The target is an RNA polymerase sigma-70 region 4 domain-containing protein from Streptomyces, possibly just one domain of it.

Target sequence: MTETVTERQASMLLMRGRGCTHDEIGEAHGVTGSRVAQLLSTARKALGARDVTHALAILILADPRALEFLRREIEIPDQAREALRDLA

Starting minibinder: SGNLTPEQRRRFAAHYRAIRGVYRVMREDPGASAVETARRALAGFTEEELRDLLLMLAVVAMLPVPPPPDPVEYIEWLERQVDEIERRARAQ

Predicted structure:
């Protein structure tokens, strides 16, 4: 679907959107935090985005799989789900 | 909608505008890629509007049933969510 970025880059962007640090993302993907920063910058540019917030909005609108990934990462804590309803 | 807070109204407005933008670009340029369509739909969004949109998309991701993929059906689905929020607010 979204051939502009790899699945790895999309996963890293989504983790960044959840608030994961570059080091945490690196641990999950077997790379350094510095490499994560580089890969996120490449993904942002490939999406034509001015920042990570813009990149995430583009990715989520363009790729239905991004929403499915986000659902899996969020569904674990019921308390977090309730807090998000209050923000909406 | 008289029962939405100003923040809820702002967030729904950003969400509506994004989906309507997707519909508009798909009509005007059906050959555009999904990424290009999304990029063009978000043209002119401020940083605050993008943050509002992301909060709404995170809320949508938490729902048990995903929104429809078709943008016209998505708009109708959003309208039903607003109606439901207002109905619950009146019942309180």
């Amino acid at each position: 679907m979204t051939e502009t970025v790899t699945e790895r880059q999309a996963s890293m962007l989504l983790m960044r959107g959840r608030g994961c640090t570059h080091d945490e993302i690196g641990e999950a993907h077997g790379v350094t935090g510095s490499r994560v920063a580089q890969l996120l910058s490449t993904a942002r540019k490939a999406l034509g985005a001015r920042d990570v917030t813009h990149a995430l909005a583009i990715l989520i609108l363009a790729d239905p799989r991004a929403l499915e990934f986000l659902r899996r990462e969020i569904e674990i804590p019921d308390q977090a789900r309730e807090a998000l309803r209050d923000l909406a | 909608s008289g029962n939405l807070t100003p923040e809820q109204r702002r967030r729904f407005a950003a969400h509506y505008r994004a989906i309507r933008g997707v519909y508009r670009v798909m009509r005007e340029d059906p050959g555009a890629s999904a990424v290009e369509t999304a990029r063009r739909a978000l043209a002119g969004f401020t940083e605050e509007e993008l943050r509002d949109l992301l909060l709404m998309l995170a809320v949508v991701a938490m729902l048990p049933v995903p929104p429809p993929p078709d943008p016209v059906e998505y708009i109708e689905w959003l309208e039903r969510q607003v109606d439901e929020i207002e109905r619950r607010a009146r019942a309180q």

All structures and outcomes here are computed predictions, and none has been checked by experiment.

The first mutant combined V35L in helix 2 with A61L and M62E in helix 3, and it was a better predicted binder than the starting design. Binder Met62 had rested against target Leu84. Glu62 kept that contact, reached target Ile76 and formed a salt bridge with target Arg81. The binder's new Leu61 packed against target Leu67 and Arg71, while its Leu35 traded target Thr2 and Leu47 for Thr4. The loop after helix 3 also engaged: binder Val65 gained a backbone hydrogen bond to target Arg71, and binder Pro67 met target Pro64 and Leu67. The credit could not be divided among the edits, and all three were carried into the current lead.

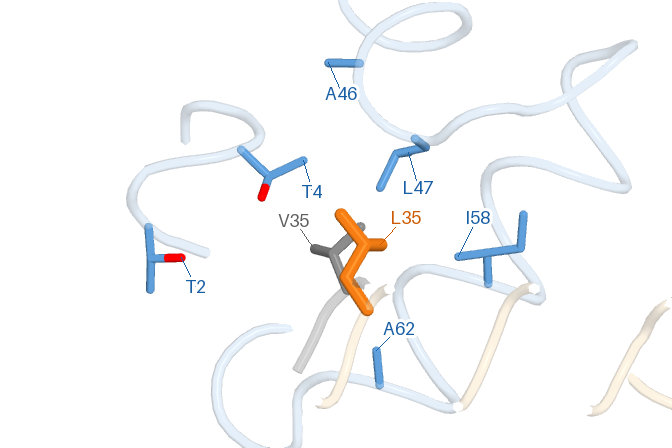
V35L near target Thr2, Thr4 and Leu47, with the old side chain in gray, the new one in orange and target residues in blue. Throughout, dashed lines are the polar contacts of just the one model drawn; a bond that most other predictions lack is treated as absent in the text.

R11A in helix 1, L55K in helix 3 and L63E in the following loop were together predicted to be very harmful. Binder Arg11 had leaned on target Leu87, binder Leu55 had grazed the same residue, and the backbone of binder Leu63 had hydrogen-bonded to target Arg71. The mutant could not be placed reliably on the target, so there were no new contacts to explain the loss.

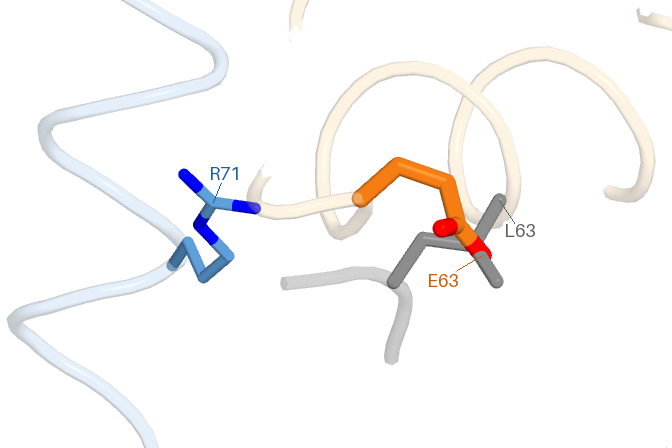
L63E beside target Arg71, overlaid on the current lead's pose.

Pairing Q8F in helix 1 with L50T in helix 3 gave a far poorer predicted binder. Binder Gln8 had hydrogen-bonded to the backbone of target Asp86 and Leu87, which a phenylalanine side chain cannot do, and Phe8 found no lasting partner. Binder Thr50 gave up leucine's packing against target His54 for contact with Thr53 and a hydrogen bond to Arg50. The binder shifted, and its Leu63 and Val65 lost their bonds to target Arg71, which probably outweighed the new polar contacts.

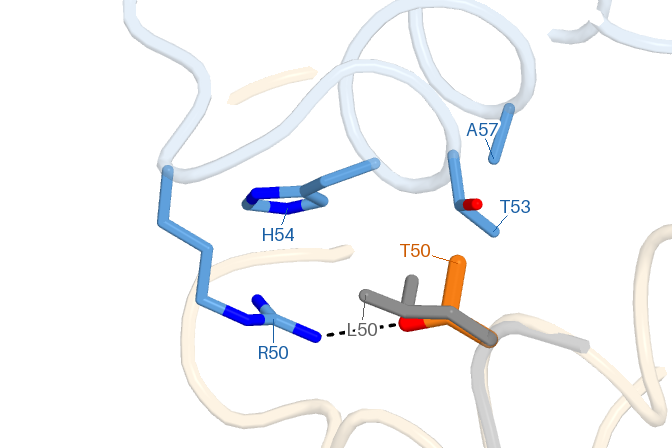
L50T among target Arg50, Thr53, His54 and Ala57.

On its own, L55K was predicted to diminish binding sharply. Binder Leu55 had only brushed target Leu87, yet with lysine, which held no stable contact, the binder docked differently. The leucine may have supported the binder's own helix packing, where a charge would be costly. This edit might also have been enough to account for the earlier triple mutant containing it.

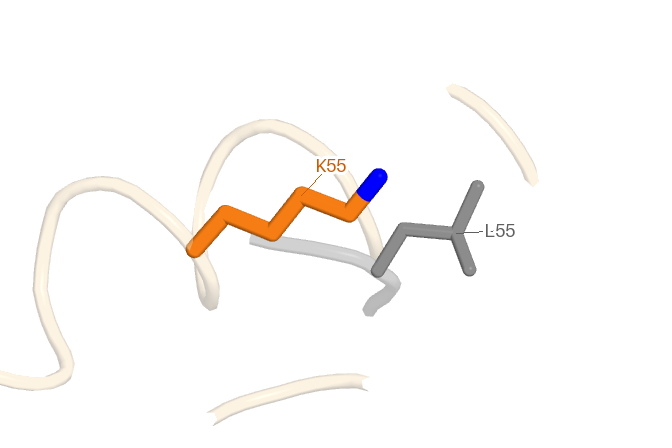
The binder's L55K edit in close-up.

The predicted effect of E62A in helix 3 was strongly negative. Alanine still touched target Ile76, but lost the packing against Leu84 and the salt bridge to Arg81. The pose moved, and binder Val65 and Pro67 lost the contacts gained in the first mutant. This single edit showed that Glu62 mattered to the current lead, though it did not separate the value of its charge from that of its length.

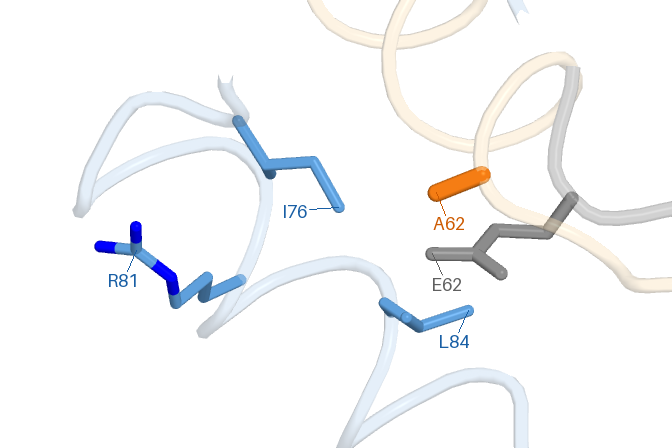
E62A with target Ile76, Arg81 and Leu84.

A58S, also in helix 3, was far inferior by the score. Binder Ala58 had made only glancing contact with target Leu84, but adding a hydroxyl left the complex without a dependable pose. One plausible reading was that the site had nonpolar surroundings, where a hydroxyl would shed water without finding a hydrogen-bond partner.

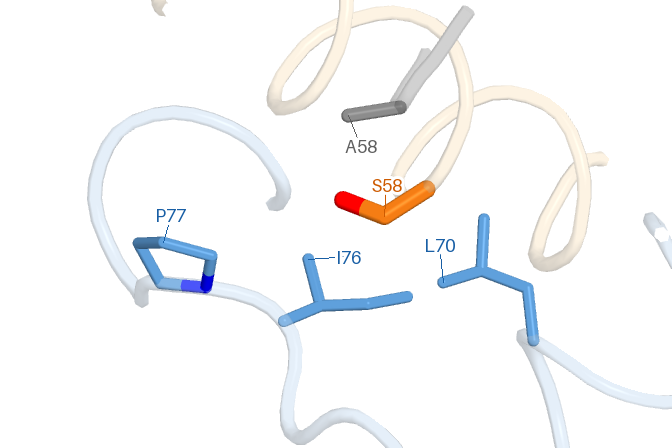
A58S with target Leu70, Ile76 and Pro77.

The loop edit L63F came with Y74E in helix 4, and the pair was predicted to diminish binding greatly. Binder Tyr74 had hydrogen-bonded to the backbone of target Ile60 while lying against Asp63, Pro64 and Leu67. Glu74 kept none of this, binder Phe63 lacked the backbone bond to target Arg71, and the binder sat in a different pose. Replacing an aromatic ring with a carboxylate near target Asp63 looked unfavorable, although either edit could have contributed.

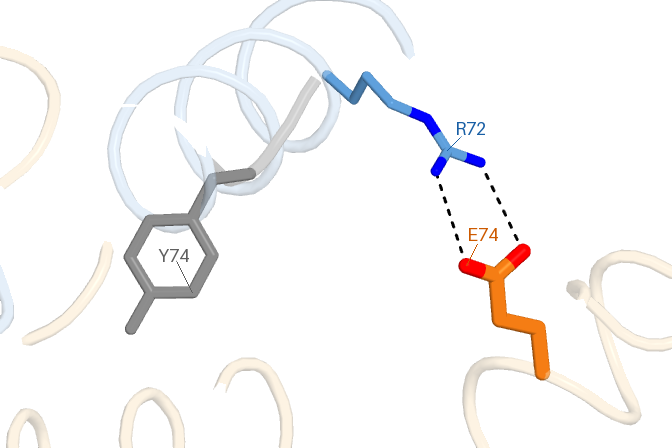
Y74E in an overlay of the two binders, with target Arg72.

With A58T in helix 3, the design became a much poorer predicted binder. The docking changed, and binder Thr58 just skimmed target Ile60, whereas alanine had skimmed Leu84. Like serine, threonine brought a hydroxyl and a lower helix propensity than alanine, and either property could have explained both results.

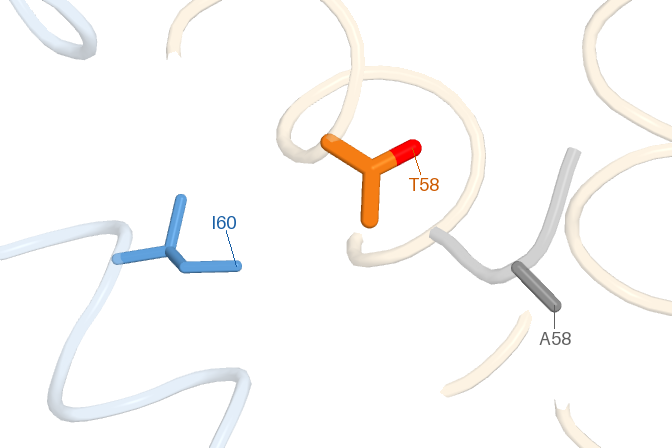
A58T in an overlay of the two binders, with target Ile60.

R11M and V22A in helix 1, together with the reversion E62M, had a large negative predicted effect. Binder Met11 let go of target Leu87, and binder Ala22 no longer reached target Leu61. Binder Met62 retained only target Ile76, and the shifted pose lacked the bonds from binder Leu63 and Val65 to target Arg71. The result fitted a role for the charge of Glu62, since methionine offered length without a salt bridge, but the helix 1 edits confounded the comparison.

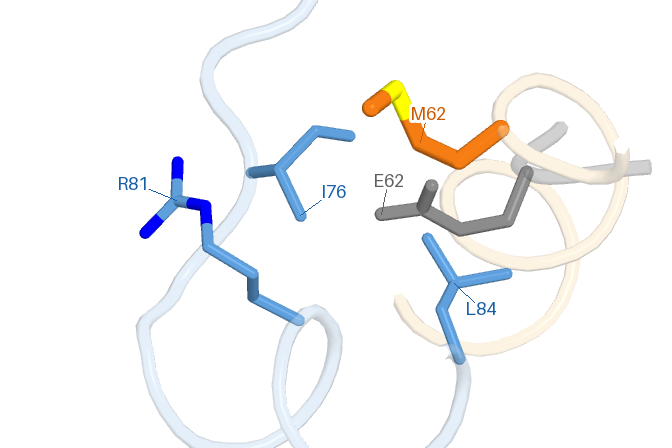
E62M with target Ile76, Arg81 and Leu84.

A mutant carrying R51I, L54F and M56F, all in helix 3, was inferior by the score. Binder Leu54 had fitted against target Thr53, Leu56 and Ala57, whereas Phe54 met Leu56 and Ile60. Binder Phe56 only grazed target Leu84 and Leu87, where methionine had packed against Leu87, and binder Ile51 lost arginine's faint contact with target Thr53. Binder Val60 gained a backbone bond to target Arg71, but the rigid rings may have fitted less well than the aliphatic chains they replaced.

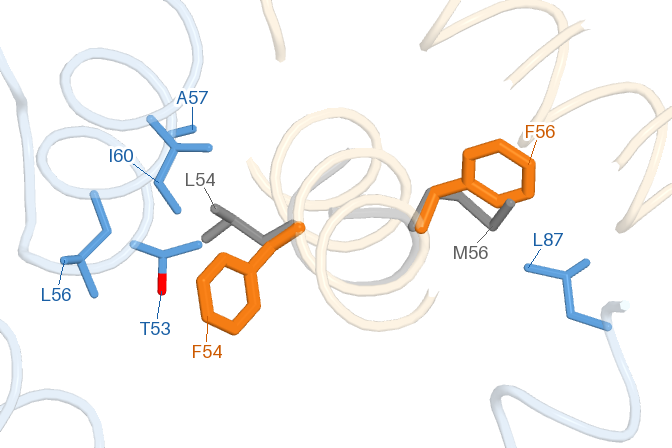
L54F and M56F with target Thr53, Leu56, Ala57, Ile60 and Leu87.

Y16R in helix 1 plus A58M in helix 3 was predicted to boost binding. Binder Met58 reached target Leu14 and Arg18, which alanine had not, although binder Leu54 lost touch with target Ala57. Unlike serine and threonine, methionine offered a long, flexible, nonpolar chain well suited to a helix. Binder position 16 had no consistent target contact before or after, so Met58 was the likelier cause, but an indirect effect of Arg16 remained possible. Both edits joined the current lead.

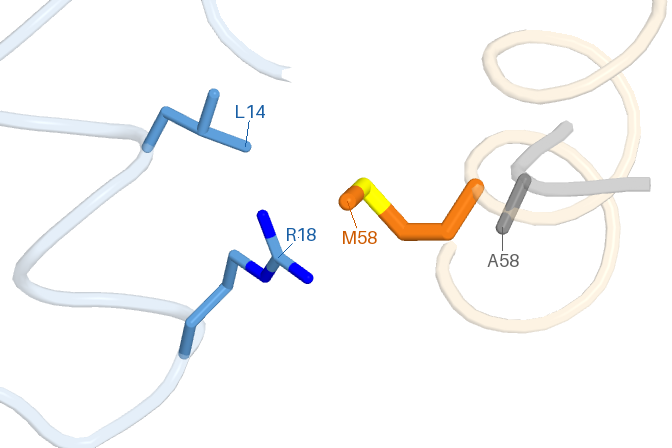
A58M with target Leu14 and Arg18.

A38I in helix 2 was superior by the score and was kept in the current lead. Binder Ile38 touched the same target residues as alanine had, namely Ile58, Leu61 and Ala62, presumably filling that hydrophobic patch more completely. The packing around it also rearranged. Binder Leu57, Tyr74 and Leu78 all gained contact with target Leu61, while binder Val22 lost it and binder Leu42 withdrew from target Ala57 and Ile58.

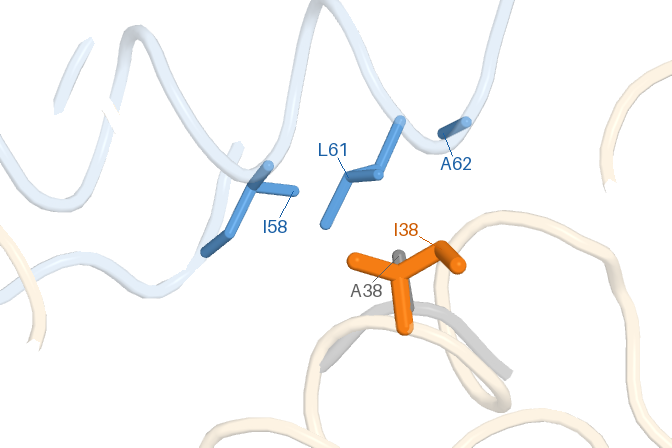
A38I with target Ile58, Leu61 and Ala62.

Combining L57M in helix 3 with Y74G in helix 4 was predicted to be highly harmful. Binder Leu57 had spanned target Ala57, Ile60 and Leu61, but methionine held only Ile60. Binder Gly74 lost tyrosine's hydrogen bond and packing, leaving a faint touch on target Pro64, and binder Val60 and Val65 lost their bonds to target Arg71. Removing the ring seemed the larger disruption, especially as glycine tends to loosen helices, but the edits were not separated.

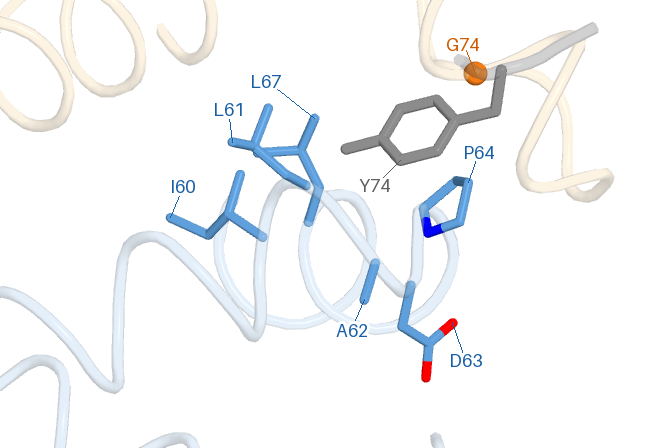
Y74G with target Ile60, Leu61, Asp63, Pro64 and Leu67.

L54W in helix 3 produced a far poorer predicted binder. Tryptophan kept leucine's contacts with target Thr53 and Leu56 and added Gly17 and Ile60. However, the binder moved, and its Met58 came away from target Leu14. As with Phe54 earlier, the ring may have been too bulky, gaining local contact at the expense of the overall fit.

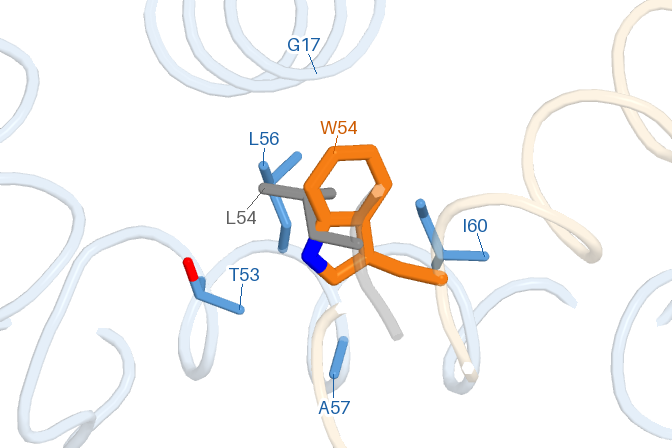
L54W in an overlay of the two binders, with target Gly17, Thr53, Leu56 and Ile60.

For I38L and L42W in helix 2 with Y74W in helix 4, the predicted effect was severely negative. The original binder residues had all converged on target Leu61. No trustworthy pose emerged, so the cause was uncertain. The tryptophans might have overcrowded that patch, and Trp74 also lacked the tyrosine hydroxyl for bonding to the backbone of target Ile60.

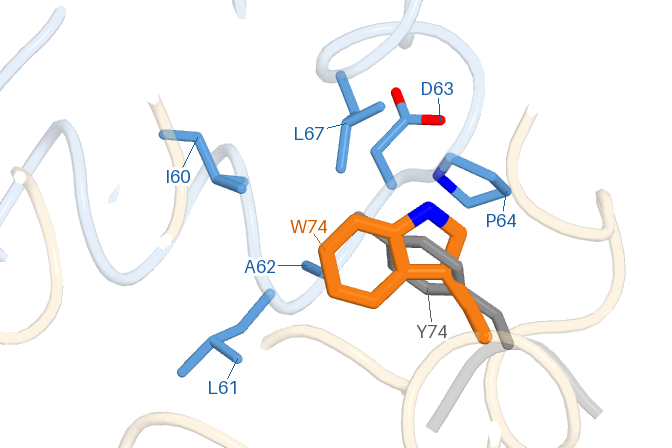
Y74W overlaid on the current lead's pose, with target Ile60, Leu61, Pro64 and Leu67.

L50F and L57R in helix 3, along with P66D in the loop, left the design far inferior by the score. Binder Leu50 had packed against target His54, and binder Pro66 had lightly touched target Glu68 and Arg71. The mutant had no reliable placement to inspect. On chemical grounds, binder Arg57 was the main suspect, because it put a charge where leucine had covered the nonpolar target residues Ala57, Ile60 and Leu61.

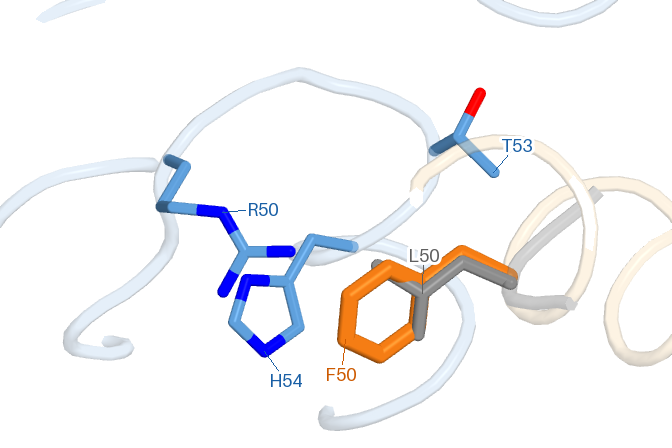
L50F overlaid on the current lead's pose, with target Arg50, Thr53 and His54.

R39I in helix 2 and L63E in the loop were jointly predicted to diminish binding steeply. Binder Ile39 kept target Ile58 but lost Gly48, and binder Glu63 preserved the backbone bond to target Arg71. Farther away, binder Met58 moved from target Leu14 to Leu84, binder Leu57 and Leu78 lost some packing, and binder Leu42 regained some. These modest changes did not readily explain so large a drop.

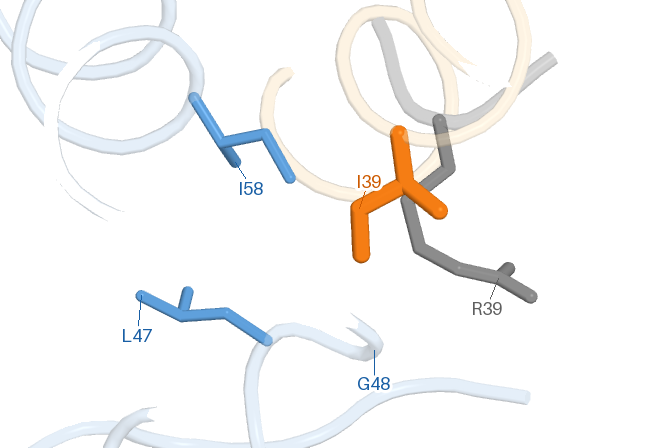
R39I with target Leu47, Gly48 and Ile58.

L42F in helix 2 with L57M in helix 3 was predicted to be very harmful. Both binder leucines had rested on target Leu61, and although the replacements stayed hydrophobic, no convincing complex was modelled. This suggested that side-chain shape mattered here, without showing which edit was responsible.

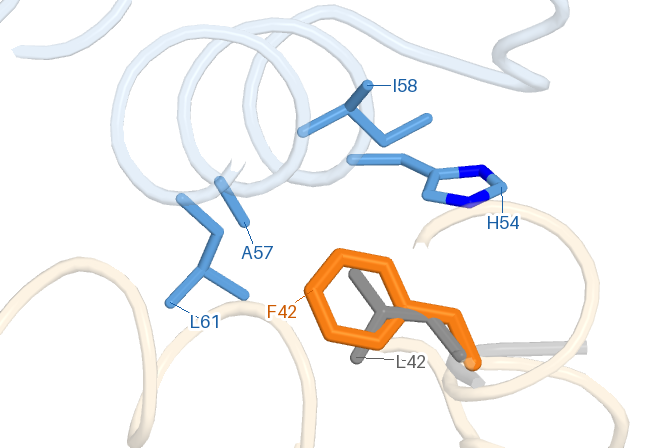
L42F overlaid on the current lead's pose, with target His54, Ala57, Ile58 and Leu61.

The best design overall was the one reached with A38I, carrying Y16R, V35L, A38I, A58M, A61L and M62E. It was a far better predicted binder than the starting design, and its interface was modelled with confidence.

Final sequence: SGNLTPEQRRRFAAHRRAIRGVYRVMREDPGASALETIRRALAGFTEEELRDLLLMLMVVLELPVPPPPDPVEYIEWLERQVDEIERRARAQ

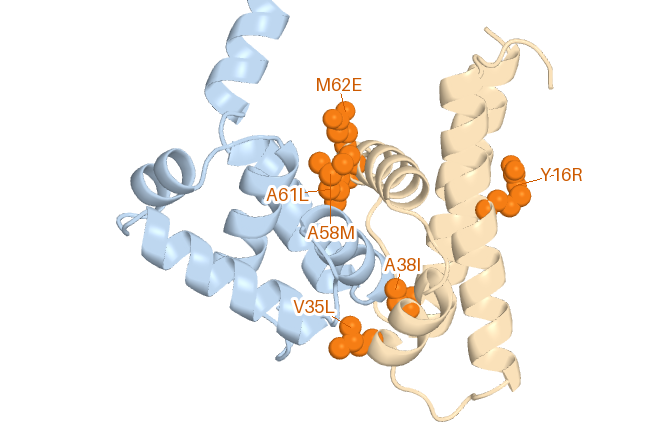
The whole final complex, with the target in pale blue, the binder in pale orange and side chains that differ from the start as orange spheres.

For this target, the predictions favored closely fitted aliphatic side chains over the target helix running from Thr53 to Ala62. Binder Ile38, Leu42, Leu57 and Leu78 gathered around target Leu61, while binder Leu50 and Leu54 covered target Thr53, His54 and Leu56. Ile38 was the only gain isolated by a single edit. The predictions also favored keeping binder Tyr74, for its packing and its bond to the backbone of target Ile60, and keeping the backbone of binder residues 60, 61, 63 and 65 positioned to hydrogen-bond with target Arg71.

Elsewhere on the binder, the favored choices were leucine at 61 against target Leu67, Leu70 and Ile74, and methionine at 58 reaching target Leu14. Glutamate was preferred at binder position 62, although its salt bridge to target Arg81 was not among the final model's contacts. The predictions argued against small hydroxyl side chains at binder position 58, lysine at 55 and aromatic bulk at 54. Less certainly, because those edits came in combinations, they also disfavored aromatic rings at 42 and replacing binder Leu50, Leu57, Leu63 or Tyr74.